# Designing an Antibody Interface on Translation Initiation Factor 1A

Target, Translation initiation factor 1A (TACK group): MSKRKEDREEVERSLDAEMEELLPADELEIFGRVLEPLGKGHFRVECIDNLIRICRVRGKLRGRRAWIKRGDIVLISLWPFQRTKGDIVVRYDRQQVEWLIEKGYIPRDWATLEEG

Starting design, an antibody Fv with a heavy chain (HC) and a light chain (LC), each numbered sequentially as shown: VH: QVQLQQSAAELARPGASVKMSCKASGYPFTFYVMHWIKQRPGQGLEWIGYIFPQLGIIEYNQKFRDKTTLTADKSSSTAYMQLSSLTSEDSAVYYCARLGSGDNANDYWGQGTLVTVSA VL: QAVVTQESALTTSPGETVTLTCRSSTGALDDDVIANWVQEKPDHLFTGLIGGTSNRLPGVPARFSGSLIGDKAALTITGAQTEDEAIYFCALISVDNTVFGGGTKLTVL

Predicted structure:
Amino acid sequence: MSKRKEDREEVERSLDAEMEELLPADELEIFGRVLEPLGKGHFRVECIDNLIRICRVRGKLRGRRAWIKRGDIVLISLWPFQRTKGDIVVRYDRQQVEWLIEKGYIPRDWATLEEG
Amino acid sequence: QVQLQQSAAELARPGASVKMSCKASGYPFTFYVMHWIKQRPGQGLEWIGYIFPQLGIIEYNQKFRDKTTLTADKSSSTAYMQLSSLTSEDSAVYYCARLGSGDNANDYWGQGTLVTVSA
Amino acid sequence: QAVVTQESALTTSPGETVTLTCRSSTGALDDDVIANWVQEKPDHLFTGLIGGTSNRLPGVPARFSGSLIGDKAALTITGAQTEDEAIYFCALISVDNTVFGGGTKLTVL
Repeated sequence: MSKRKEDREEVERSLDAEMEELLPADELEIFGRVLEPLGKGHFRVECIDNLIRICRVRGKLRGRRAWIKRGDIVLISLWPFQRTKGDIVVRYDRQQVEWLIEKGYIPRDWATLEEG
Repeated sequence: QVQLQQSAAELARPGASVKMSCKASGYPFTFYVMHWIKQRPGQGLEWIGYIFPQLGIIEYNQKFRDKTTLTADKSSSTAYMQLSSLTSEDSAVYYCARLGSGDNANDYWGQGTLVTVSA
Repeated sequence: QAVVTQESALTTSPGETVTLTCRSSTGALDDDVIANWVQEKPDHLFTGLIGGTSNRLPGVPARFSGSLIGDKAALTITGAQTEDEAIYFCALISVDNTVFGGGTKLTVL
């Protein structure tokens, strides 16, 4: 195996390990695509079940809510007693989004292919 | 290309149960909710409920909660609806439908399954 | 329980612009509610027109558009044609509930 192929396979194993902690932990976590900000840290999110939820940022992302924009792929933690609402707990970067698509977690037409 | 193929018409007696199917093709079945809708002759549309196959999430219209059971088989891309304790008010055409949301505007309707309840 | 109200009937002529409305008894539509529009033609032929309140479905003629007008969802047909004679239903869709309106019979004379 060439050195380039070994390096690529090691990066892929590292991404696989990283993503295991970023996947839905149970049925209260669901993938979403941000449609638009609503103000005050709230966002309209289209979830993978094709339903709309109003979500707020949580934890570390509260200080970074201005970085969440239309087209971002996120992980939503649904409120246990109000499934119309949820918390954004992960924002996936471009490499992570491609990983999710390649593994079949989200459909390809969901991805925003914005190139910096 | 997308197709929702529903099972054949049912003739049943009061008190019986019927189970109808809706087979989806041409799209990733598990990623979308499947709605069920009732239309009695000369009437508008009544929403019965939906099922989200990927996570097994089900929501019912309260009116139909004790009347209906929704299930799905992910391996065959087929949604099912069972109606129990049939009465003449259950005589209707029943549709499965995928309804669009947000930026996903694709809607698809099955052709309907006629249920006739007669003594 | 929310009731969704539509005009029972509207009459228009070929080439005219007509707007159908869809109102919830609870008032303004919440941010997690979308409006879909579906056309019914004879023999229970249902064709989706608008999803996500304003997104025209693939293959739907450009004369159909969806929007919000005040507290109502609206379907506008710009330049109505005789084949647009049909019954039009709106559906207000949320995670917990979906409610169909009673339908608007559109006559194009």

Structures and outcomes alike are computed, not measured: a model predicts each complex, and each effect on binding is judged from how that model rates the interface.

## Round 1: LC D32Q

The edit swaps an acidic side chain in CDR-L1 for a longer, neutral, polar one. In the starting design, which is the first incumbent, LC D32 packs against target I54, a strand residue.

LC D32Q is a poorer predicted binder, so the incumbent stays. The model finds no dependable placement for Q32, so contacts cannot explain the drop. All that can be said is that the new side chain is still polar beside a greasy isoleucine.

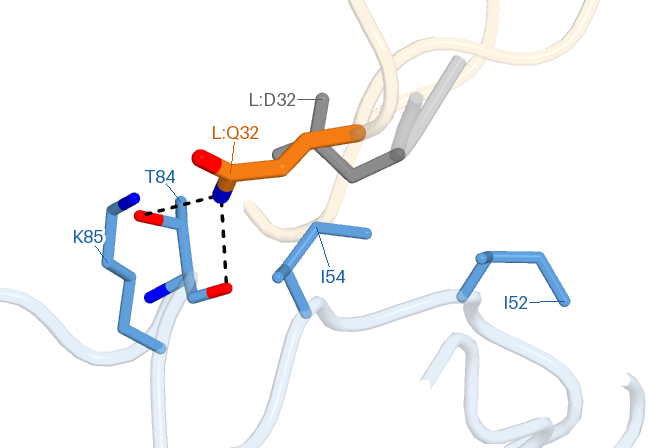
LC D32Q, with the old side chain in gray, the new one in orange and target I52, I54, T84 and K85 in blue. In every panel, a dashed line is a polar contact in that particular model; the description keeps to bonds found in a majority of the models.

## Round 2: HC N104L / LC D31Y

HC N104, in CDR-H3, has no steady contact with the target. LC D31, in CDR-L1, is busier: it packs on target L38 and I54, its backbone hydrogen-bonds to R44, and its acidic side chain forms a salt bridge with the same arginine.

Together the edits are predicted to weaken binding by a large margin, and the incumbent is kept. Neither new residue settles into a reliable position, and the pair cannot be separated. One possibility is that tyrosine is simply too bulky for the place aspartate held.

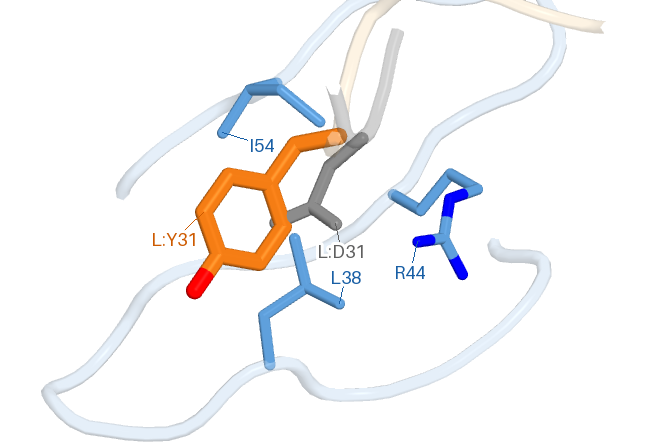
LC D31Y laid onto the earlier design's pose, with target L38, R44 and I54.

## Round 3: HC D103M / LC D31L

Both edits replace an acid with a hydrophobic side chain, and both put a salt bridge at stake. HC D103, in CDR-H3, pairs with target R70. LC D31 pairs with R44, while also packing on L38 and I54.

This double edit is expected to enhance affinity, and it becomes the incumbent. HC M103 now packs on target R33, L35, R70 and L113, and its backbone hydrogen-bonds to E46. LC L31 keeps its packing on L38 and I54 and its backbone bond to R44, losing only the salt bridge. The likely reason is that greasy side chains suit these largely hydrophobic neighbors better than charged ones, though the two edits share the credit.

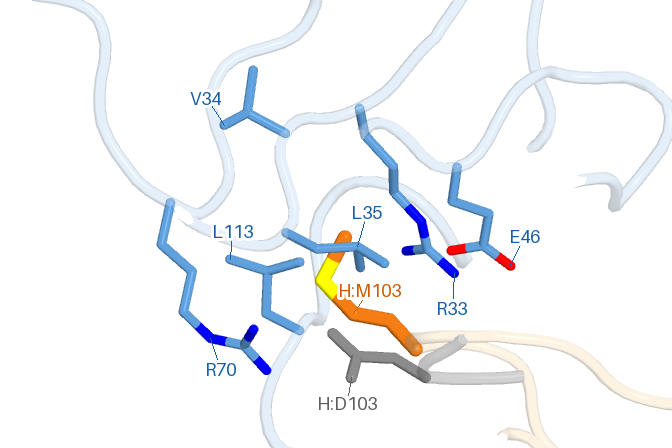
HC D103M, with target R33, V34, L35, E46, R70 and L113.

## Round 4: HC G102A

This edit adds a single methyl group in CDR-H3, next door to M103. In the incumbent, HC G102 only grazes target L35, E46 and I52.

The change is predicted to strengthen binding greatly, and A102 is carried forward. It now packs on target L35, and its backbone hydrogen-bonds to E46. Elsewhere, HC F31 gains a backbone hydrogen bond to N50, HC M103 reaches W110 and LC L31 packs on R44, while HC Y32 loses its packing on N50. Since this edit stands alone, the gain belongs to it. Plausibly, the methyl gives L35 a surface to pack against that glycine lacks.

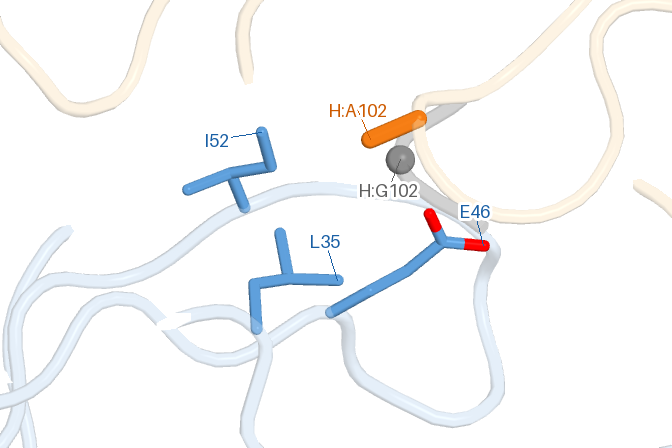
HC G102A, with target L35, E46 and I52.

## Round 5: HC F31Y / LC L31V

One edit adds a hydroxyl to an aromatic ring; the other trims a hydrophobic side chain. HC F31, in CDR-H1, packs on target I48, Y105, I106 and P107, with a backbone hydrogen bond to N50. LC L31 packs on L38, R44 and I54, with a backbone hydrogen bond to R44.

The pair is a far poorer predicted binder, and the incumbent holds. HC Y31 gains a side-chain hydrogen bond to the backbone of target G104 but no longer packs on I48 or Y105. LC V31 keeps its backbone bond and I54, but loses its packing on L38 and R44. The new polar contact probably does not repay the lost hydrophobic packing, though the share of each edit is unknown.

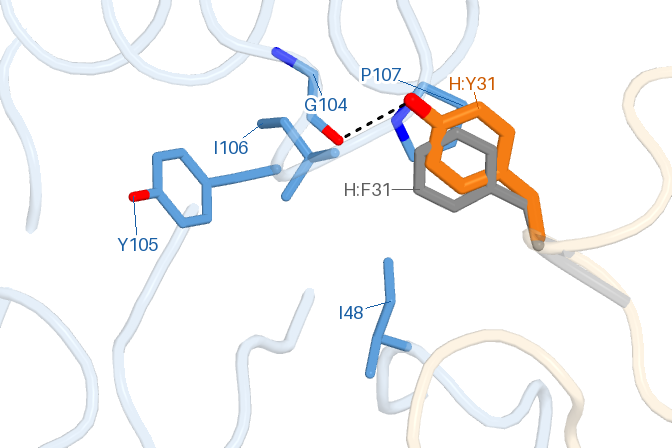
HC F31Y, with target I48, G104, Y105, I106 and P107.

## Round 6: HC V33L / HC A105P / HC D107S / LC D32V

Four edits arrive at once. HC V33, in CDR-H1, packs on target D49 and has a backbone hydrogen bond to N50. HC A105 and HC D107, both in CDR-H3, have no steady target contact. LC D32 packs on I52 and I54.

The combination is predicted to strengthen binding, and all four edits join the incumbent. HC L33 now packs on N50 and L51 as well as D49, and LC V32 adds R53 and T84 to its isoleucines. HC P105 and HC S107 still touch nothing steadily. Among other changes, the side chain of HC Y32 hydrogen-bonds to D109, that of HC Q54 bonds to the backbone of G104, and HC E59 pairs with R83. The added hydrophobic surface at L33 and V32 is a reasonable explanation, but no single edit has earned the credit.

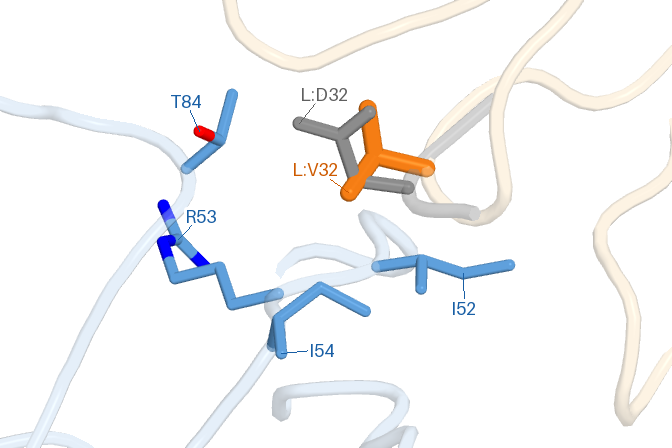
LC D32V, with target I52, R53, I54 and T84.

## Round 7: HC F31L / HC Y32D

Two neighbors in CDR-H1 lose their aromatic rings. HC F31 spans target I48, Y105, I106 and P107 and has its backbone bond to N50. HC Y32 hydrogen-bonds to D109 through its side chain.

Affinity is expected to be much reduced, and the edits are dropped. HC L31 retains only I48, and HC D32 merely brushes N50. Contacts from HC L33, Q54 and A102 also thin out. An inference that fits is that leucine cannot cover the ground of a phenylalanine ring, though the acid introduced next to it may contribute too.

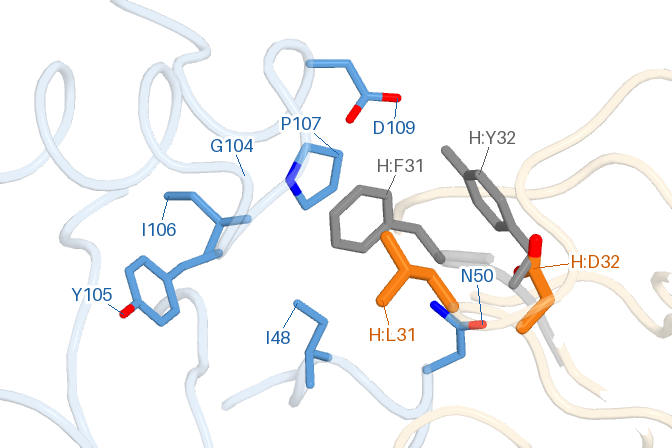
HC F31L and HC Y32D, with target I48, N50, G104, Y105, I106, P107 and D109.

## Round 8: HC F31L / HC F52H

HC F31L returns, now beside an edit in CDR-H2. HC F52 packs on target I48 and D49, and F31 makes the contacts described in the previous round.

Once more the prediction is of much weaker binding, and the incumbent is unchanged. HC L31 touches G104, I106 and P107 but loses I48, Y105 and its backbone bond to N50. HC H52 scarcely meets I48. A few contacts appear elsewhere, including HC N104 with D109, yet HC L33 and HC Y50 both lose L51. Histidine is more polar than phenylalanine, which may make it a weaker partner for I48.

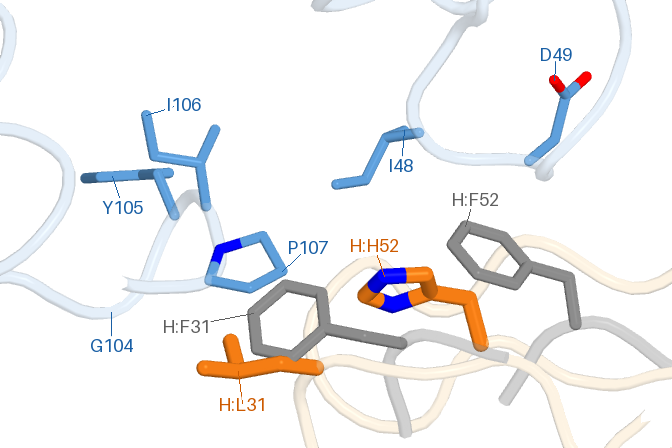
HC F31L and HC F52H, with target I48, D49, G104, Y105, I106 and P107.

## Round 9: HC A102P / LC V32P / LC I93F / LC S94Q

HC A102 packs on target L35 and has its backbone bond to E46. LC V32 packs on I52, R53, I54 and T84. LC I93 and LC S94, in CDR-L3, do no more than graze L51.

The set is a far poorer predicted binder and is not kept. HC P102 exchanges its old contacts for I52, and LC P32 is left with I52 alone. LC F93 does pack on L51, while LC Q94 still only grazes it. LC L31 also loses its backbone bond to R44 and its packing on I54. Proline's rigid ring may disturb both loops, but four simultaneous edits leave the cause open.

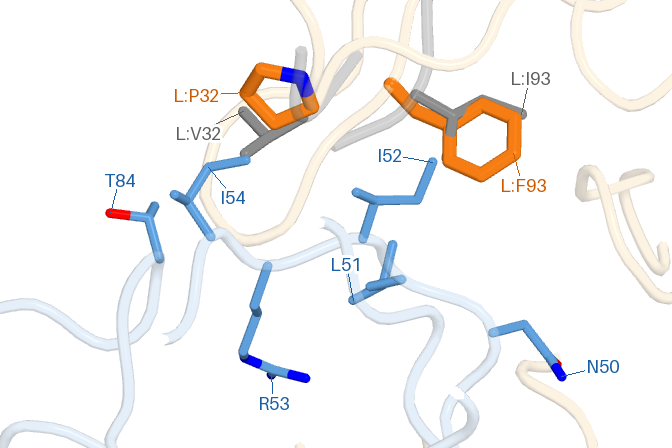
LC V32P and LC I93F, with target N50, L51, I52, R53, I54 and T84.

## Round 10: HC Y32H / HC Q54L

Each edit puts one side-chain hydrogen bond at risk: HC Y32 to target D109, and HC Q54 to the backbone of G104.

Predicted binding is essentially unchanged, and the incumbent stays. Both hydrogen bonds vanish; HC H32 just touches N50, and HC L54 just touches I48. The inference is that these two polar contacts, at the rim of the hydrophobic packing, contribute little to the prediction, at least as a pair.

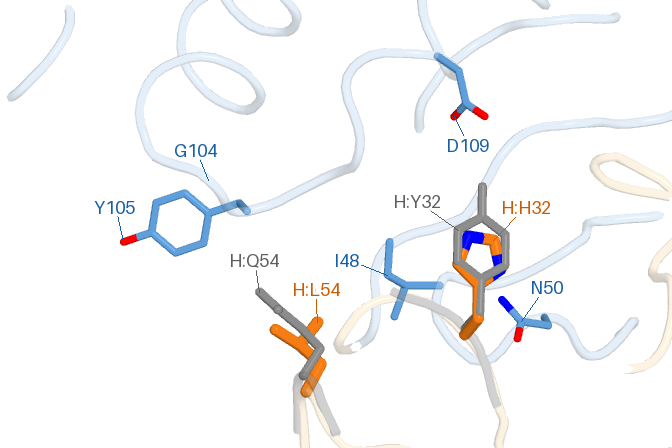
HC Q54L and HC Y32H, with target I48, N50, G104, Y105 and D109.

## Round 11: HC Y50T / HC S101Q

HC Y50, in CDR-H2, packs on target L51. HC S101, in CDR-H3, packs on N50, and its side chain hydrogen-bonds to E46.

These edits are predicted to weaken binding severely, so neither is adopted. HC T50 has no steady contact left. HC Q101 packs on E46 and N50 but without the hydrogen bond, and HC M103 lets go of W110. Threonine is probably too small to replace tyrosine against L51; how much the glutamine adds to the loss is unclear.

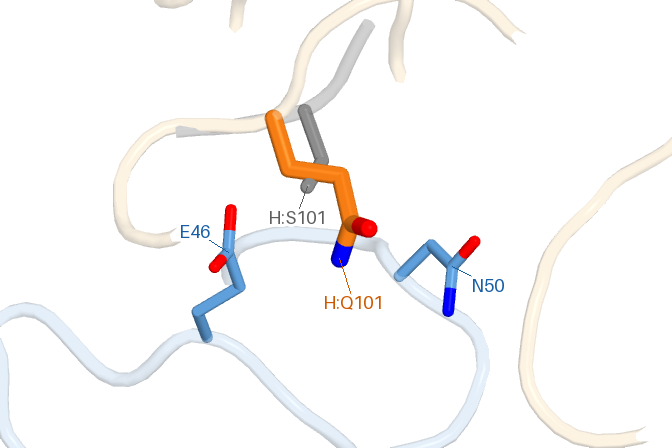
HC S101Q, with target E46 and N50.

## Round 12: LC V32T

This single edit replaces one of valine's methyls with a hydroxyl. LC V32 packs on target I52, R53, I54 and T84.

The model sees no real difference, and V32 remains. LC T32 still packs on I52, R53 and I54, losing T84, while LC L31 loses its packing on I54. Threonine's close match to valine in size and shape is a likely reason the swap is tolerated.

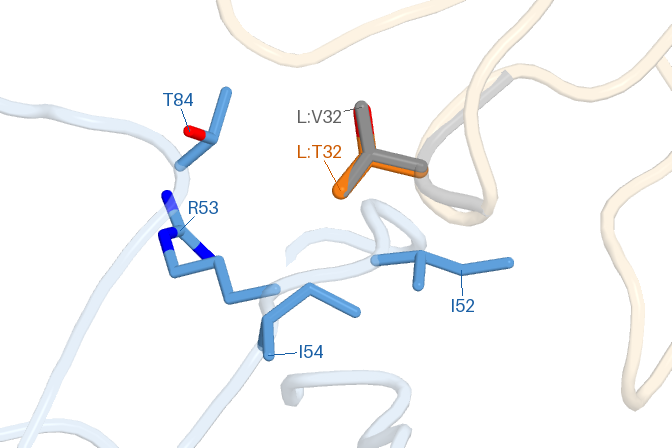
LC V32T, with target I52, R53, I54 and T84.

## Round 13: HC L33Y / HC E59Q

HC L33 packs on target D49, N50 and L51, with a backbone hydrogen bond to N50. HC E59, in CDR-H2, forms a salt bridge with R83.

Affinity is expected to fall sharply, and the incumbent survives. HC Y33 gains a side-chain hydrogen bond to D49 and keeps its backbone bond, but no longer packs on N50. HC Q59 has no steady contact, and LC V95 loses its backbone bond to R83. Neutral glutamine cannot form a salt bridge with R83, which may be part of the cost, but the tyrosine is not cleared of blame.

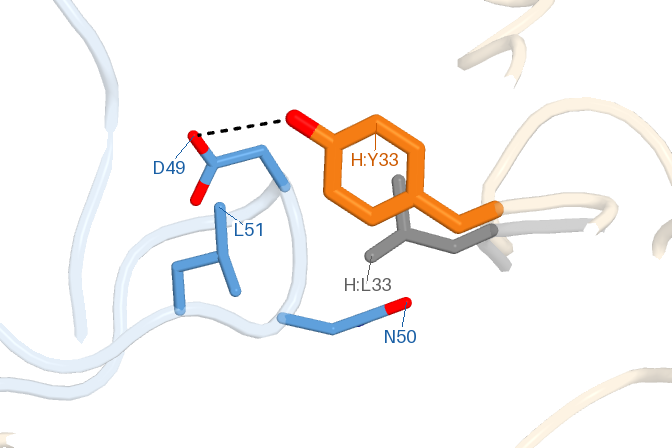
HC L33Y, with target D49, N50 and L51.

## Round 14: HC F52V / HC A102P

HC F52 packs on target I48 and D49. HC A102 packs on L35, with its backbone bonded to E46.

The double edit is a poorer predicted binder and goes no further. HC V52 holds D49 but loses I48. HC P102 keeps L35 and adds I52, yet gives up the backbone bond to E46. Valine's smaller size plausibly explains the lost I48 contact, but the two effects cannot be weighed separately.

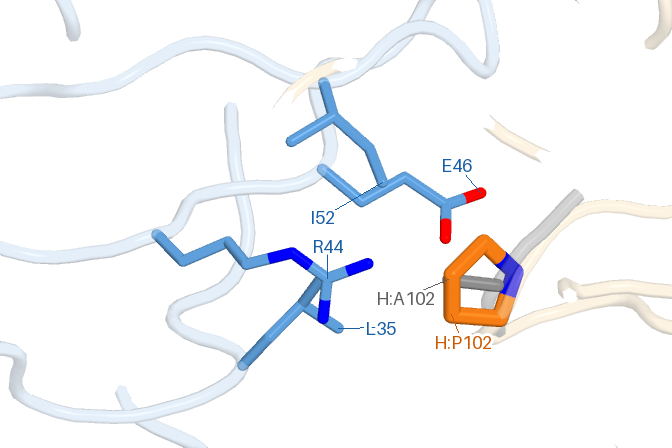
HC A102P, with target L35, R44, E46 and I52.

## Round 15: HC M103L

HC M103 packs on target R33, L35, E46, W110 and L113, and its backbone hydrogen-bonds to E46. The edit exchanges a long, flexible hydrophobic side chain for a branched one.

The two are predicted to bind about equally well, so M103 stays. HC L103 makes every one of the same contacts, which suggests that hydrophobic bulk matters more here than its exact shape.

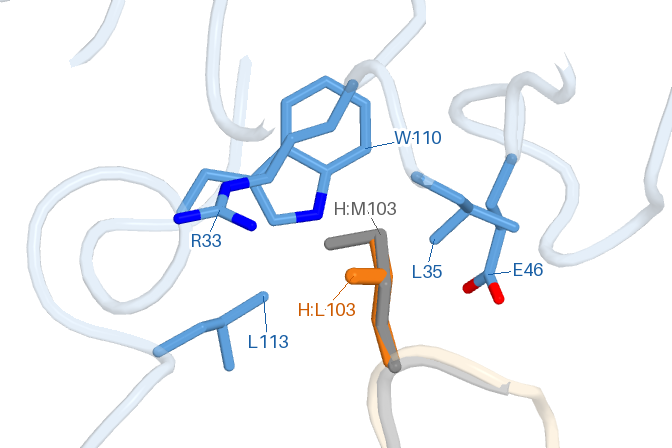
HC M103L, with target R33, L35, E46, W110 and L113.

## Round 16: HC F52I

Here position 52 is edited by itself. HC F52 packs on target I48 and D49.

HC F52I is predicted to weaken binding, and the phenylalanine is retained. HC I52 still meets D49 but not I48, and HC Y50 loses its packing on L51. With no other edit present, the loss can be assigned to this one. The aromatic ring probably offers a broader surface than isoleucine does.

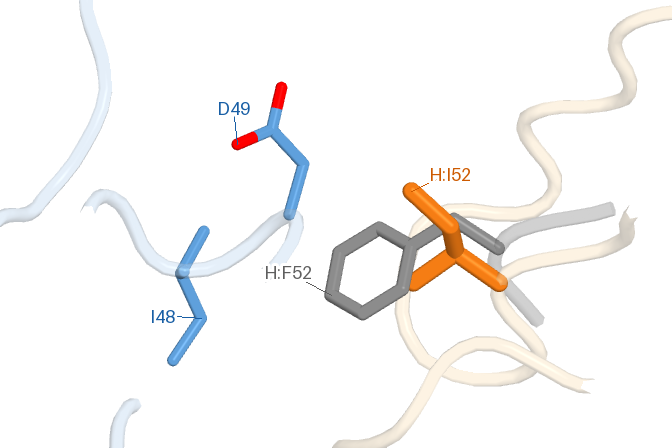
HC F52I, with target I48 and D49.

## Round 17: HC L33F

Position 33 is also tested alone. HC L33 packs on target D49, N50 and L51, with its backbone bond to N50.

The phenylalanine is a much poorer predicted binder, and the incumbent stands. Oddly, HC F33 keeps every contact L33 had. The losses lie elsewhere: HC Y50 no longer packs on L51, and HC E59 drops its salt bridge with R83, though LC V95 gains T84. The larger ring may be crowding its neighbors.

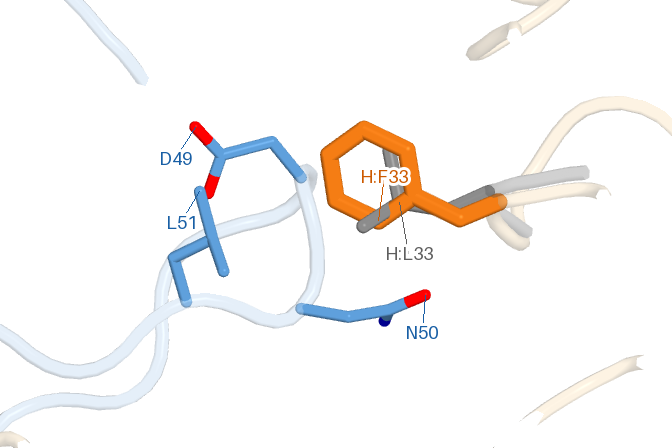
HC L33F, with target D49, N50 and L51.

## The final design

The best design is the incumbent set in Round 6. It differs from the start by HC V33L, G102A, D103M, A105P and D107S, and by LC D31L and D32V, and it is a far better predicted binder than the starting design.

Final design: VH: QVQLQQSAAELARPGASVKMSCKASGYPFTFYLMHWIKQRPGQGLEWIGYIFPQLGIIEYNQKFRDKTTLTADKSSSTAYMQLSSLTSEDSAVYYCARLGSAMNPNSYWGQGTLVTVSA VL: QAVVTQESALTTSPGETVTLTCRSSTGALDLVVIANWVQEKPDHLFTGLIGGTSNRLPGVPARFSGSLIGDKAALTITGAQTEDEAIYFCALISVDNTVFGGGTKLTVL

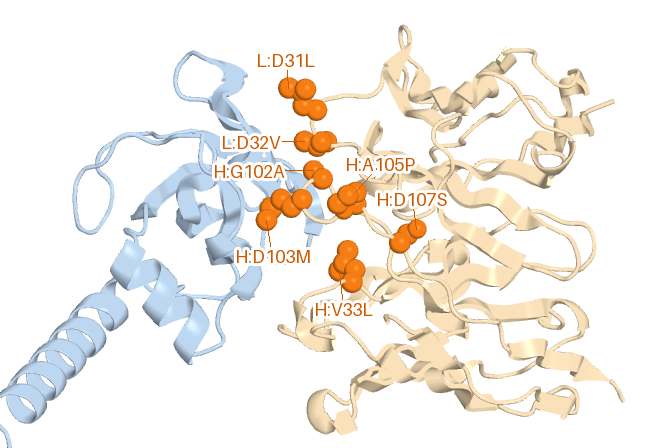
The whole final complex, with the target in pale blue, the binder in pale orange and the side chains that differ from the start as orange spheres.

## What this target wants from a binder

The predictions favor a mostly hydrophobic interface, with a few polar contacts around it.

In CDR-H3, position 102 wants something small: alanine clearly beats glycine, while proline appears only in losing combinations. Position 103 wants hydrophobic bulk against target L35, W110 and L113, and methionine and leucine serve equally well.

In CDR-H1, position 33 favors leucine. Phenylalanine alone is much worse, and tyrosine fails alongside another edit. Position 31 appears to want phenylalanine against I48 and the Y105–P107 stretch, since tyrosine and leucine both lose, though never tested alone. In CDR-H2, position 52 wants an aromatic, hydrophobic ring: isoleucine alone is worse, and valine and histidine fail in company. Y50 and E59 look worth keeping, for L51 and R83 respectively, but each was changed only with a partner.

In CDR-L1, position 31 seems to suit leucine, with tyrosine and valine both in losing pairs. Position 32 accepts valine or threonine about equally beside I52 and I54; glutamine in place of the original aspartate is worse, and proline belongs to a failed set.

What to avoid, then, is trading hydrophobic packing for a new hydrogen bond, enlarging position 33, or putting proline at HC 102 or LC 32. The polar contacts of HC Y32 and Q54 seem dispensable as a pair, although aspartate at 32 accompanies a large predicted loss. The broader lesson is that keeping a residue's own contacts is not enough: as HC L33F shows, an edit can also fail through what happens to its neighbors.